Researcher: Which surface does the binder cover? The target is a corrinoid adenosyltransferase from Leptospiraceae, possibly a single domain: MKIYTKTGDKGQTSLASGKRVSKSSPKVDLYGTCDELNSTVGIVISFLPEGSKIISDLTQIQNILFELGSELAGYKNQERESALLQSDVQFLENSIDKMQESLSPIKNFILPGGSQPSSFLHLSRTICRRLERKMVLAIETGDSIPEISIQYINRLSDYFFVAARFSNFENGLQDIFWEAR

The starting minibinder is: DEESEDEEEADELDREFTELLAKVFAAMDKVEDNPEAERKLSELFAEIAQIIREGKENGRPNRKVRREIIKILKKIWKILKEALEKKEDDDDS

Folding the sequences together gives this model.
């Protein structure tokens, strides 16, 4: 029995793969950021009215983020290289396109503080961009992160931006068009 | 002057919420790799989601729910501010 494994040495935590790693290791860091992102998506869902058309999108996104987080923590799906599929990226693209059909072209400043769902979608986008940067750095330092996972996170950032605008649109067209005189 | 007032909500609580969220949003964009801060933030974000869900279920007034969220956003802001300072808490304390 190793002497230092009893406490996890205060800097160690367990991952989905059963390996014990340092809290500062790249895998723990990626998982933590992915979990942080998933929590902010949960806040968005909590703020959305029951009839919101993007609740099902965000629920699916939470499921994919859970699978991605497990992958980033070292768990491998035994059936394929990544838990994510190209169809997951296509879903985001289709959802973005559908929302954009309802939105006006961007002609004015977009304020981060709109409705509560919109505000937290902007926060989600910020965390999503940070996760992407960390994933890219991990690849550059030798980690094998599937390319599809990078594609998904990159597109998800775009989804959050469009969804933030869309959530304001759903809550009230008046709020979207009200501007300083 | 009239433009600034027209853009602001008339509610002091809404102003505090919006300003605090803007601070949090700006700080989140600047935060570098800090796993301890991120873990604490994940817990606090989950707490916000719970407060909102419980408020809806129990019919709590929106202003009371928002006041509770502001308290948690202040905790988030404090964590982010500390994470942005150089020399982390180990070196400068």
């Amino acid at each position: 029995m190793k002497i230092y494994t009893k406490t996890g040495d205060k800097g160690q935590t367990s991952l989905a793969s059963g390996k014990r790693v340092s809290k500062s290791s790249p895998k723990v860091d990626l998982y933590g950021t992915c979990d942080e992102l998933n929590s902010t998506v949960g806040i968005v869902i909590s703020f959305l009215p029951e009839g919101s058309k993007i609740i099902s999108d965000l629920t699916q996104i939470q499921n994919i983020l859970f699978e991605l987080g497990s992958e980033l923590a070292g768990y491998k799906n035994q059936e394929r290289e990544s838990a994510l599929l190209q169809s997951d990226v296509q879903f985001l693209e289709n959802s973005i396109d559908k929302m954009q059909e309802s939105l006006s072209p961007i002609k004015n400043f977009i304020l981060p503080g709109g409705s509560q769902p919109s505000s937290f979608l902007h926060l989600s986008r910020t965390i999503c961009r940070r996760l992407e940067r960390k994933m890219v750095l991990a690849i550059e330092t030798g980690d094998s992160i599937p390319e599809i996972s990078i594609q998904y996170i990159n597109r998800l950032s775009d989804y959050f931006f469009v969804a933030a605008r869309f959530s304001n649109f759903e809550n009230g067209l008046q709020d979207i068009f009200w501007e300083a005189r | 002057d009239e433009e600034s007032e027209d853009e602001e909500e008339a509610d002091e609580l809404d102003r505090e919420f919006t300003e605090l969220l803007a601070k949090v949003f700006a700080a989140m964009d600047k935060v570098e790799d800090n796993p301890e801060a991120e873990r604490k933030l994940s817990e606090l974000f989950a707490e916000i989601a719970q407060i909102i869900r419980e408020g809806k279920e129990n019919g709590r007034p929106n202003r009371k729910v928002r006041r509770e969220i502001i308290k948690i956003l202040k905790k988030i802001w404090k964590i982010l501010k500390e994470a942005l300072e150089k020399k982390e808490d180990d070196d400068d304390s």

Modeller: It covers a mostly helical face. The target's Ile43, Phe47, Phe120, Leu123 and Ile127 form a hydrophobic patch, bordered by acidic Asp29 and Glu36 and basic Arg130 and Lys134. All structures and binding outcomes here are computed predictions, not measurements. Each step swaps binder residues in the template, the best design so far.

Researcher: Take D33E. The binder's loop residue Asp33 forms a salt bridge with the target's Lys134, near its like-charged Asp29.

Modeller: It ranks about level, so the template stays. Glu33 keeps no lasting contact, suggesting the bridge is dispensable.

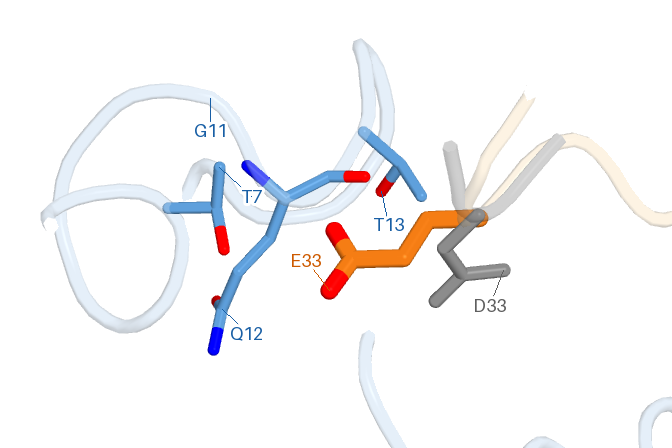
D33E near target Thr7, Gly11, Gln12 and Thr13, with the old side chain gray, the new one orange and target residues blue. Throughout, dashed lines are the polar contacts of just the one model drawn; only those that persist from model to model count as bonds in the text.

Researcher: And A49M? Ala49, in the binder's second helix, rests against the target's Ile43.

Modeller: That design is less likely to bind, by the model, and is dropped. It cannot be placed reliably, so a poor fit for the long methionine is only a guess.

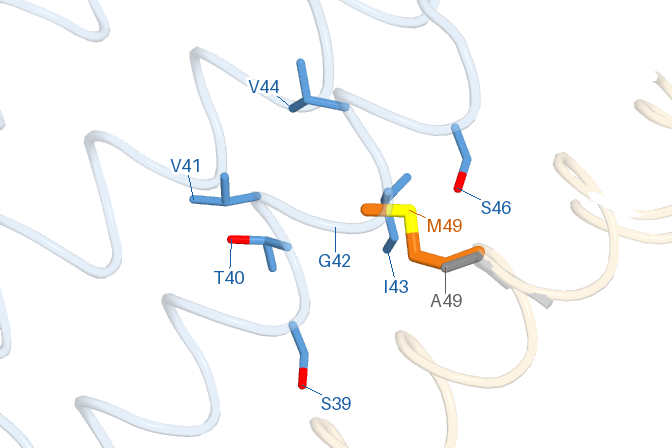
A49M, overlaid on the earlier pose, with target Ser39, Gly42, Ile43 and Ser46.

Researcher: What about S42D? Ser42, on that helix, hydrogen-bonds to the target's Asp35 and Ser39 and touches Glu36.

Modeller: It ranks lower and is set aside. Its pose is uncertain, but a carboxylate beside two target acids would probably be repelled.

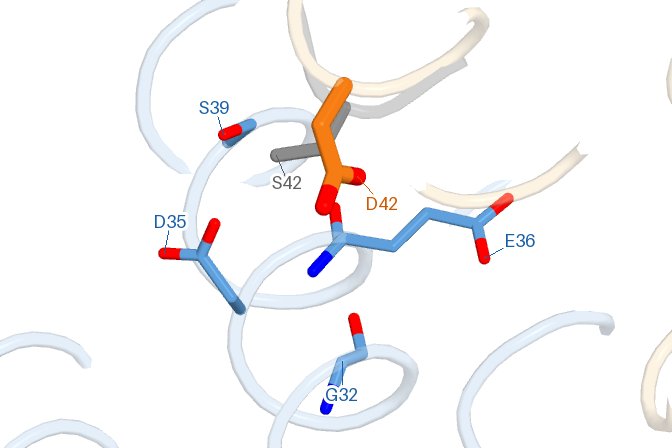
S42D, overlaid on the earlier pose, with target Asp35, Glu36 and Ser39.

Researcher: I48L? Ile48, also on the second helix, meets the target's Ile43.

Modeller: Predicted binding is essentially unchanged, and Ile48 stays. Leucine makes the same contact, so either branching seems acceptable.

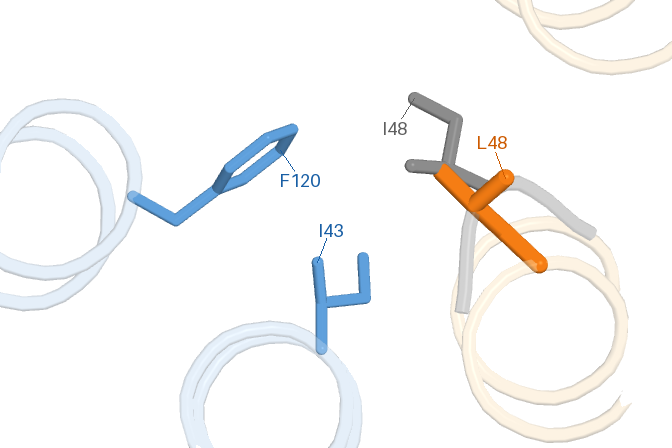
I48L with target Ile43 and Phe120.

Researcher: Then E38Y. Glu38, early in the second helix, forms salt bridges with the target's Arg130 and Lys134 and hydrogen-bonds to Thr33, close to acidic Asp29 and Glu36.

Modeller: Weaker binding is predicted, so Glu38 remains. No dependable pose emerges, but neutral tyrosine cannot make those salt bridges, which may be the cost.

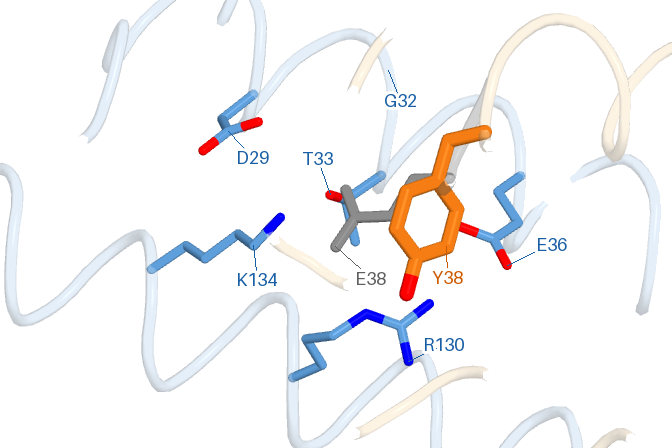
E38Y with target Asp29, Thr33, Glu36, Arg130 and Lys134.

Researcher: How about F45W? Phe45, midway along that helix, lies across the target's Glu36, Ser39, Thr40, Ile43, Leu123 and Ile127.

Modeller: The ranking holds steady, as does the template. Tryptophan retains Glu36, Leu123 and Ile127, which apparently suffices.

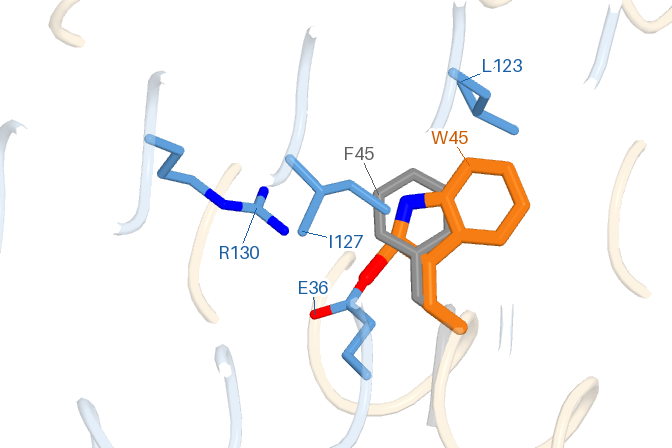
F45W with target Glu36, Leu123, Ile127 and Arg130.

Researcher: E2L? Glu2 begins the binder's first helix and has no stable target contact.

Modeller: It ranks much the same and is not adopted. Leucine makes no lasting contact either, presumably being too far away.

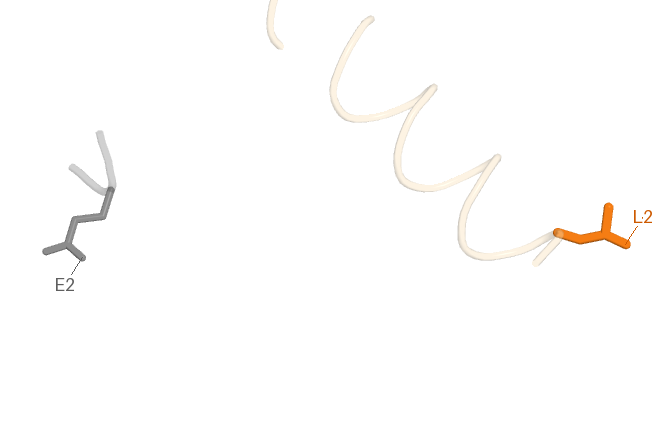
E2L, with no target residue close enough to draw.

Researcher: What of F45L, replacing the ring that spans the target's Glu36, Ile43, Leu123 and their neighbours?

Modeller: The model finds it about as likely to bind, so Phe45 stays. Leucine keeps Glu36 and Leu123, while the pose shifts and the binder's Arg66 reaches the target's Phe47. An aromatic ring seems optional here.

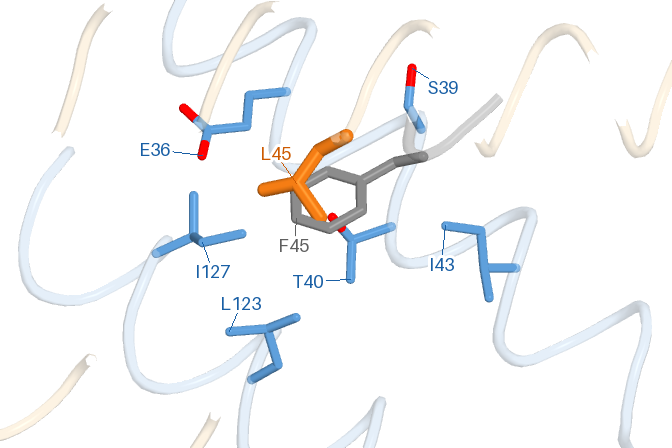
F45L with target Glu36, Ile43, Leu123 and Ile127.

Researcher: And A49L, again at the alanine touching the target's Ile43?

Modeller: This is predicted to bind more tightly and becomes the template. Leu49 covers the target's Ser39, Gly42 and Ile43, though the binder's Phe45 loses Glu36. Glycine has no side chain, probably leaving room for leucine to fill. Since methionine ranked lower, shape seems to matter as well as size.

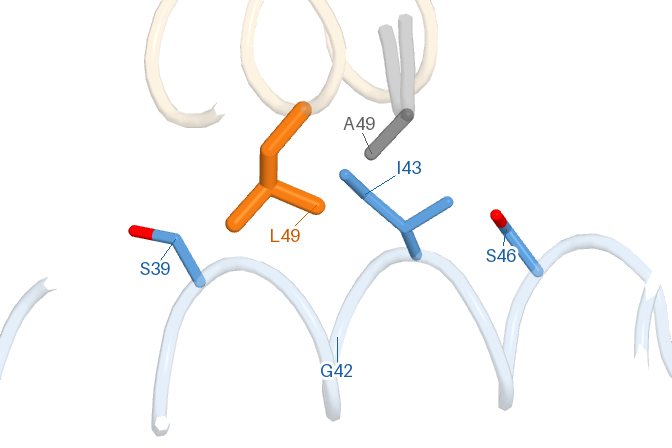
A49L with target Ser39, Gly42, Ile43 and Ser46.

Researcher: Now D14G, E38R and L73Y together. Asp14, in the first helix, hydrogen-bonds to the target's Gln116, Glu38 pairs with Arg130 and Lys134, and Leu73, in the third helix, has no regular partner.

Modeller: They rank about even with the template, and none is kept. The binder sits differently: Arg38 pairs with the target's Asp29, Tyr73 meets Ile43, and Gly14 grazes Phe47 and Gln116. New contacts may offset lost ones, but the swaps cannot be judged separately.

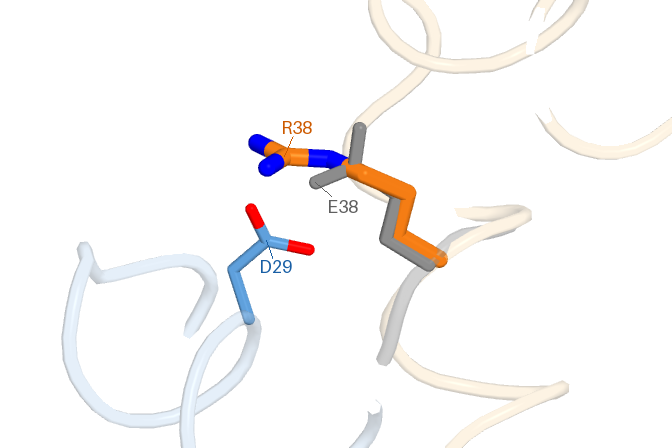
E38R with target Asp29.

Researcher: F25I? In the template, Phe25 on the first helix leans on the target's His122 and Leu123.

Modeller: It ranks far higher and is carried forward. Ile25 keeps both partners and adds Ser119, while the binder's Phe45 regains the target's Glu36. A smaller, branched side chain may let the helices settle better, though these modest contact changes hardly explain so large a gain.

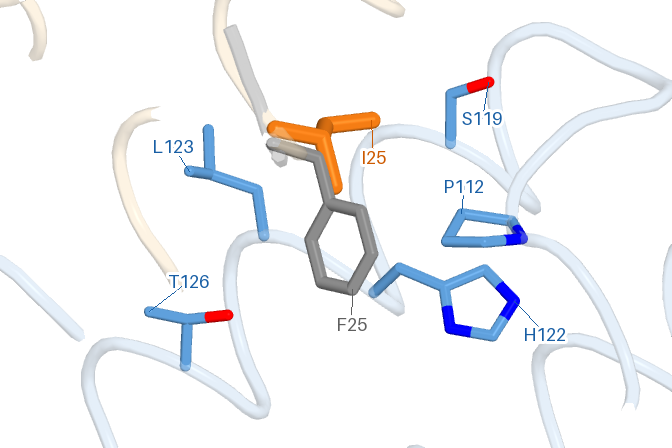
F25I with target Ser119, His122, Leu123 and Thr126.

Researcher: Consider S42F, F45D and L49M. Ser42 touches the target's Glu36, Phe45 covers Glu36, Thr40, Leu123 and Ile127, and Leu49 covers Ser39, Gly42 and Ile43.

Modeller: Predicted binding is far weaker, and all are discarded. Phe42 meets the target's Asp35 and Glu36, Met49 loses Ser39, and Asp45 gives up the hydrophobic contacts while sitting near like-charged Glu36. That misplaced acid is a plausible culprit, but it is not isolated.

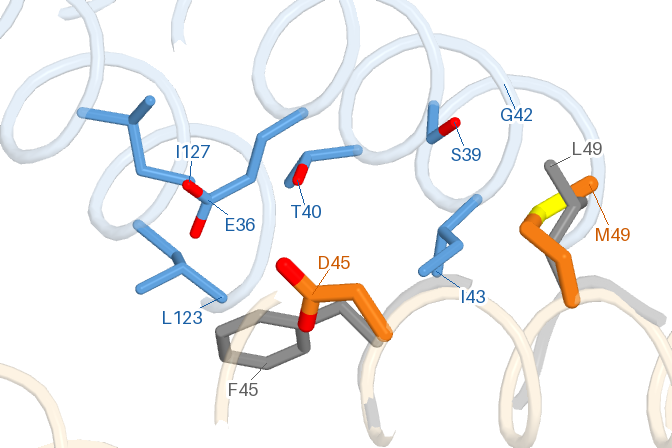
F45D and L49M with target Glu36, Gly42, Ile43, Leu123 and Ile127.

Researcher: E38M? Glu38 still bridges to the target's Arg130 and Lys134, near Asp29.

Modeller: Binding becomes less likely, by the model, so the template stands. Methionine only brushes the target's Glu36 and Arg130. As with tyrosine, losing the salt bridges probably costs more than escaping Asp29 gains. Arginine, in its combination, found another charged partner.

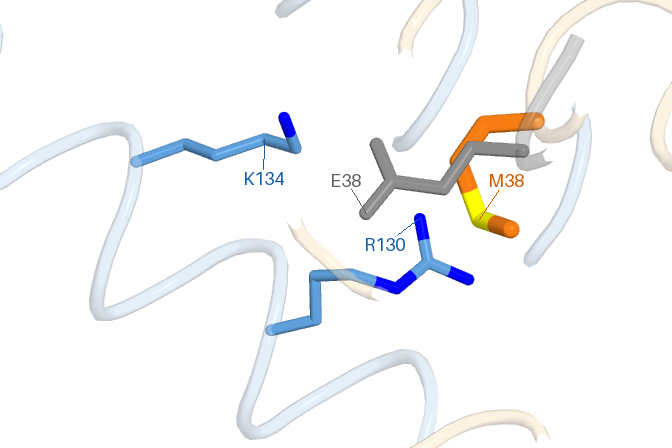
E38M with target Arg130 and Lys134.

Researcher: What about F17Y, L21E and R66Q? On the first helix, Phe17 contacts the target's Gln116 and Phe120, and Leu21 contacts Ser119 and Phe120. Arg66 only skims Phe47 and Gln116.

Modeller: This ranks far lower and goes no further. Tyr17 keeps Gln116, Glu21 hydrogen-bonds to Ser119, and Gln66 grazes Gln116. Both first-helix positions lose the target's Phe120, so polar groups probably suit that ring poorly, though no single swap can be blamed.

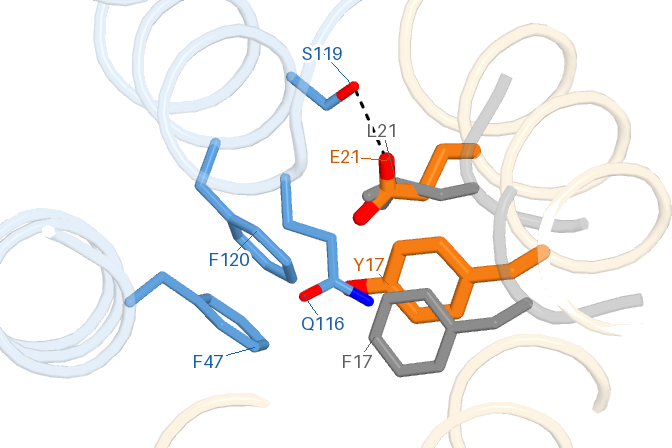
F17Y and L21E with target Phe47, Gln116, Ser119 and Phe120.

Researcher: And D14E, F17I and R66Q? Asp14 currently has no steady partner, Phe17 touches the target's Gln116 and Phe120, and Arg66 skims Phe47 and Gln116.

Modeller: Tighter binding is predicted, and all three enter the template. The longer Glu14 reaches the target's Gln116, Ile17 holds Phe120, and Gln66 remains marginal. The binder's Ile25 loses Ser119, and its Ile52 loses Ser46. Reaching Gln116 while keeping Phe120 covered may help, but credit belongs to the set.

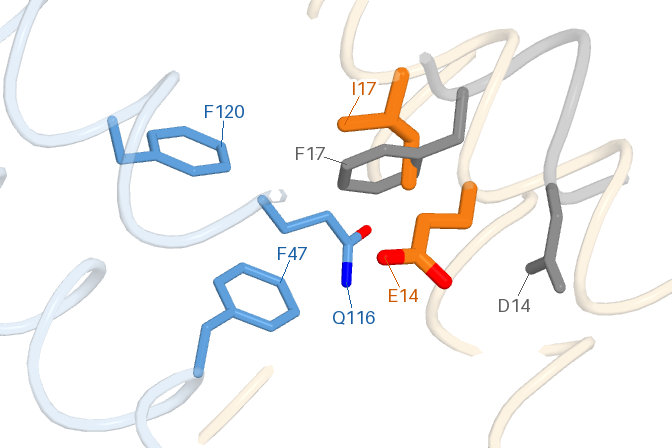
F17I and D14E with target Phe47, Gln116 and Phe120.

Researcher: How does F45L do on this template, where Phe45 touches the target's Glu36, Thr40, Leu123 and Ile127?

Modeller: Again the ranking hardly moves, and Phe45 stays. Leucine retains only Glu36. The binder's Ile17 trades the target's Phe120 for Gln116, and its Ile69 gains Phe47, so rearrangement may compensate.

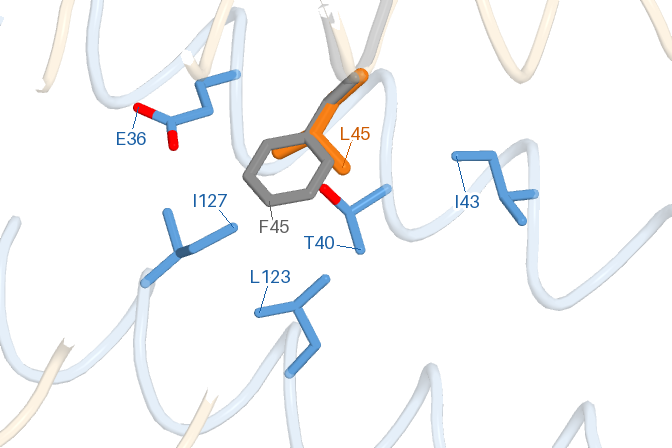
F45L with target Glu36, Thr40, Leu123 and Ile127.

Researcher: And D33E, with the binder's Asp33 now lacking a steady contact?

Modeller: Predicted binding stays about the same, and the swap is left out. Glu33 finds no partner either, so this loop position seems to contribute little.

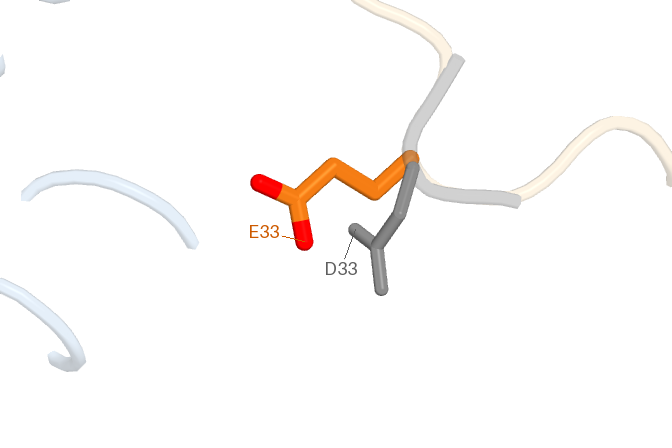
D33E, with no target residue near enough to draw.

Researcher: Which design comes out best overall?

Modeller: The one carrying A49L, F25I, D14E, F17I and R66Q ranks far higher than the start, with a confidently predicted interface: DEESEDEEEADELEREITELLAKVIAAMDKVEDNPEAERKLSELFAEILQIIREGKENGRPNRKVQREIIKILKKIWKILKEALEKKEDDDDS

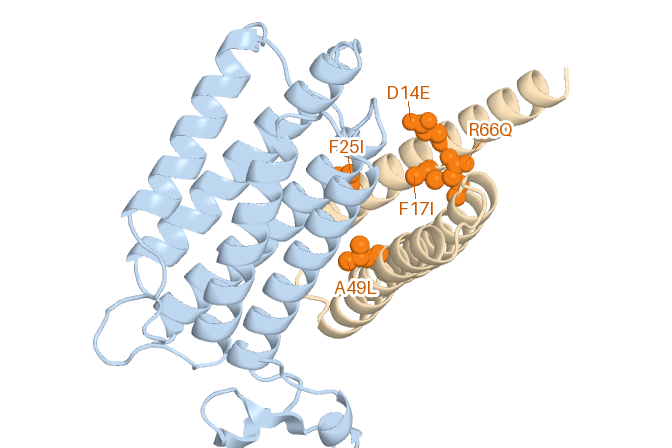
The final complex, with the target pale blue, the binder pale orange and the changed side chains as orange spheres.

Researcher: So what does this target want from a binder?

Modeller: The predictions favor aliphatic side chains along the first helix: Ile17 and Leu21 against the target's Phe120, Ile25 against His122 and Leu123, and Met28 against Leu123, Thr126 and Ile127. At the edge, the binder's Glu14 meets the target's Gln116.

On the second helix, they favor leucine at 49 over the target's Gly42 and a hydrophobe at 45, whether phenylalanine, tryptophan or leucine. The binder's Ile48 and Ile52 cover the target's Ile43 and Phe47, and its Lys56 hydrogen-bonds to the Ser46 backbone. This pose suits an acid at 38, facing the target's Arg130 and Lys134, and a small serine at 42, beside Glu36.

They argue against aspartate at 42, methionine at 49 and tyrosine or methionine at 38. On evidence from combined swaps only, they also disfavor an acid at 45 and polar groups facing the target's Phe120.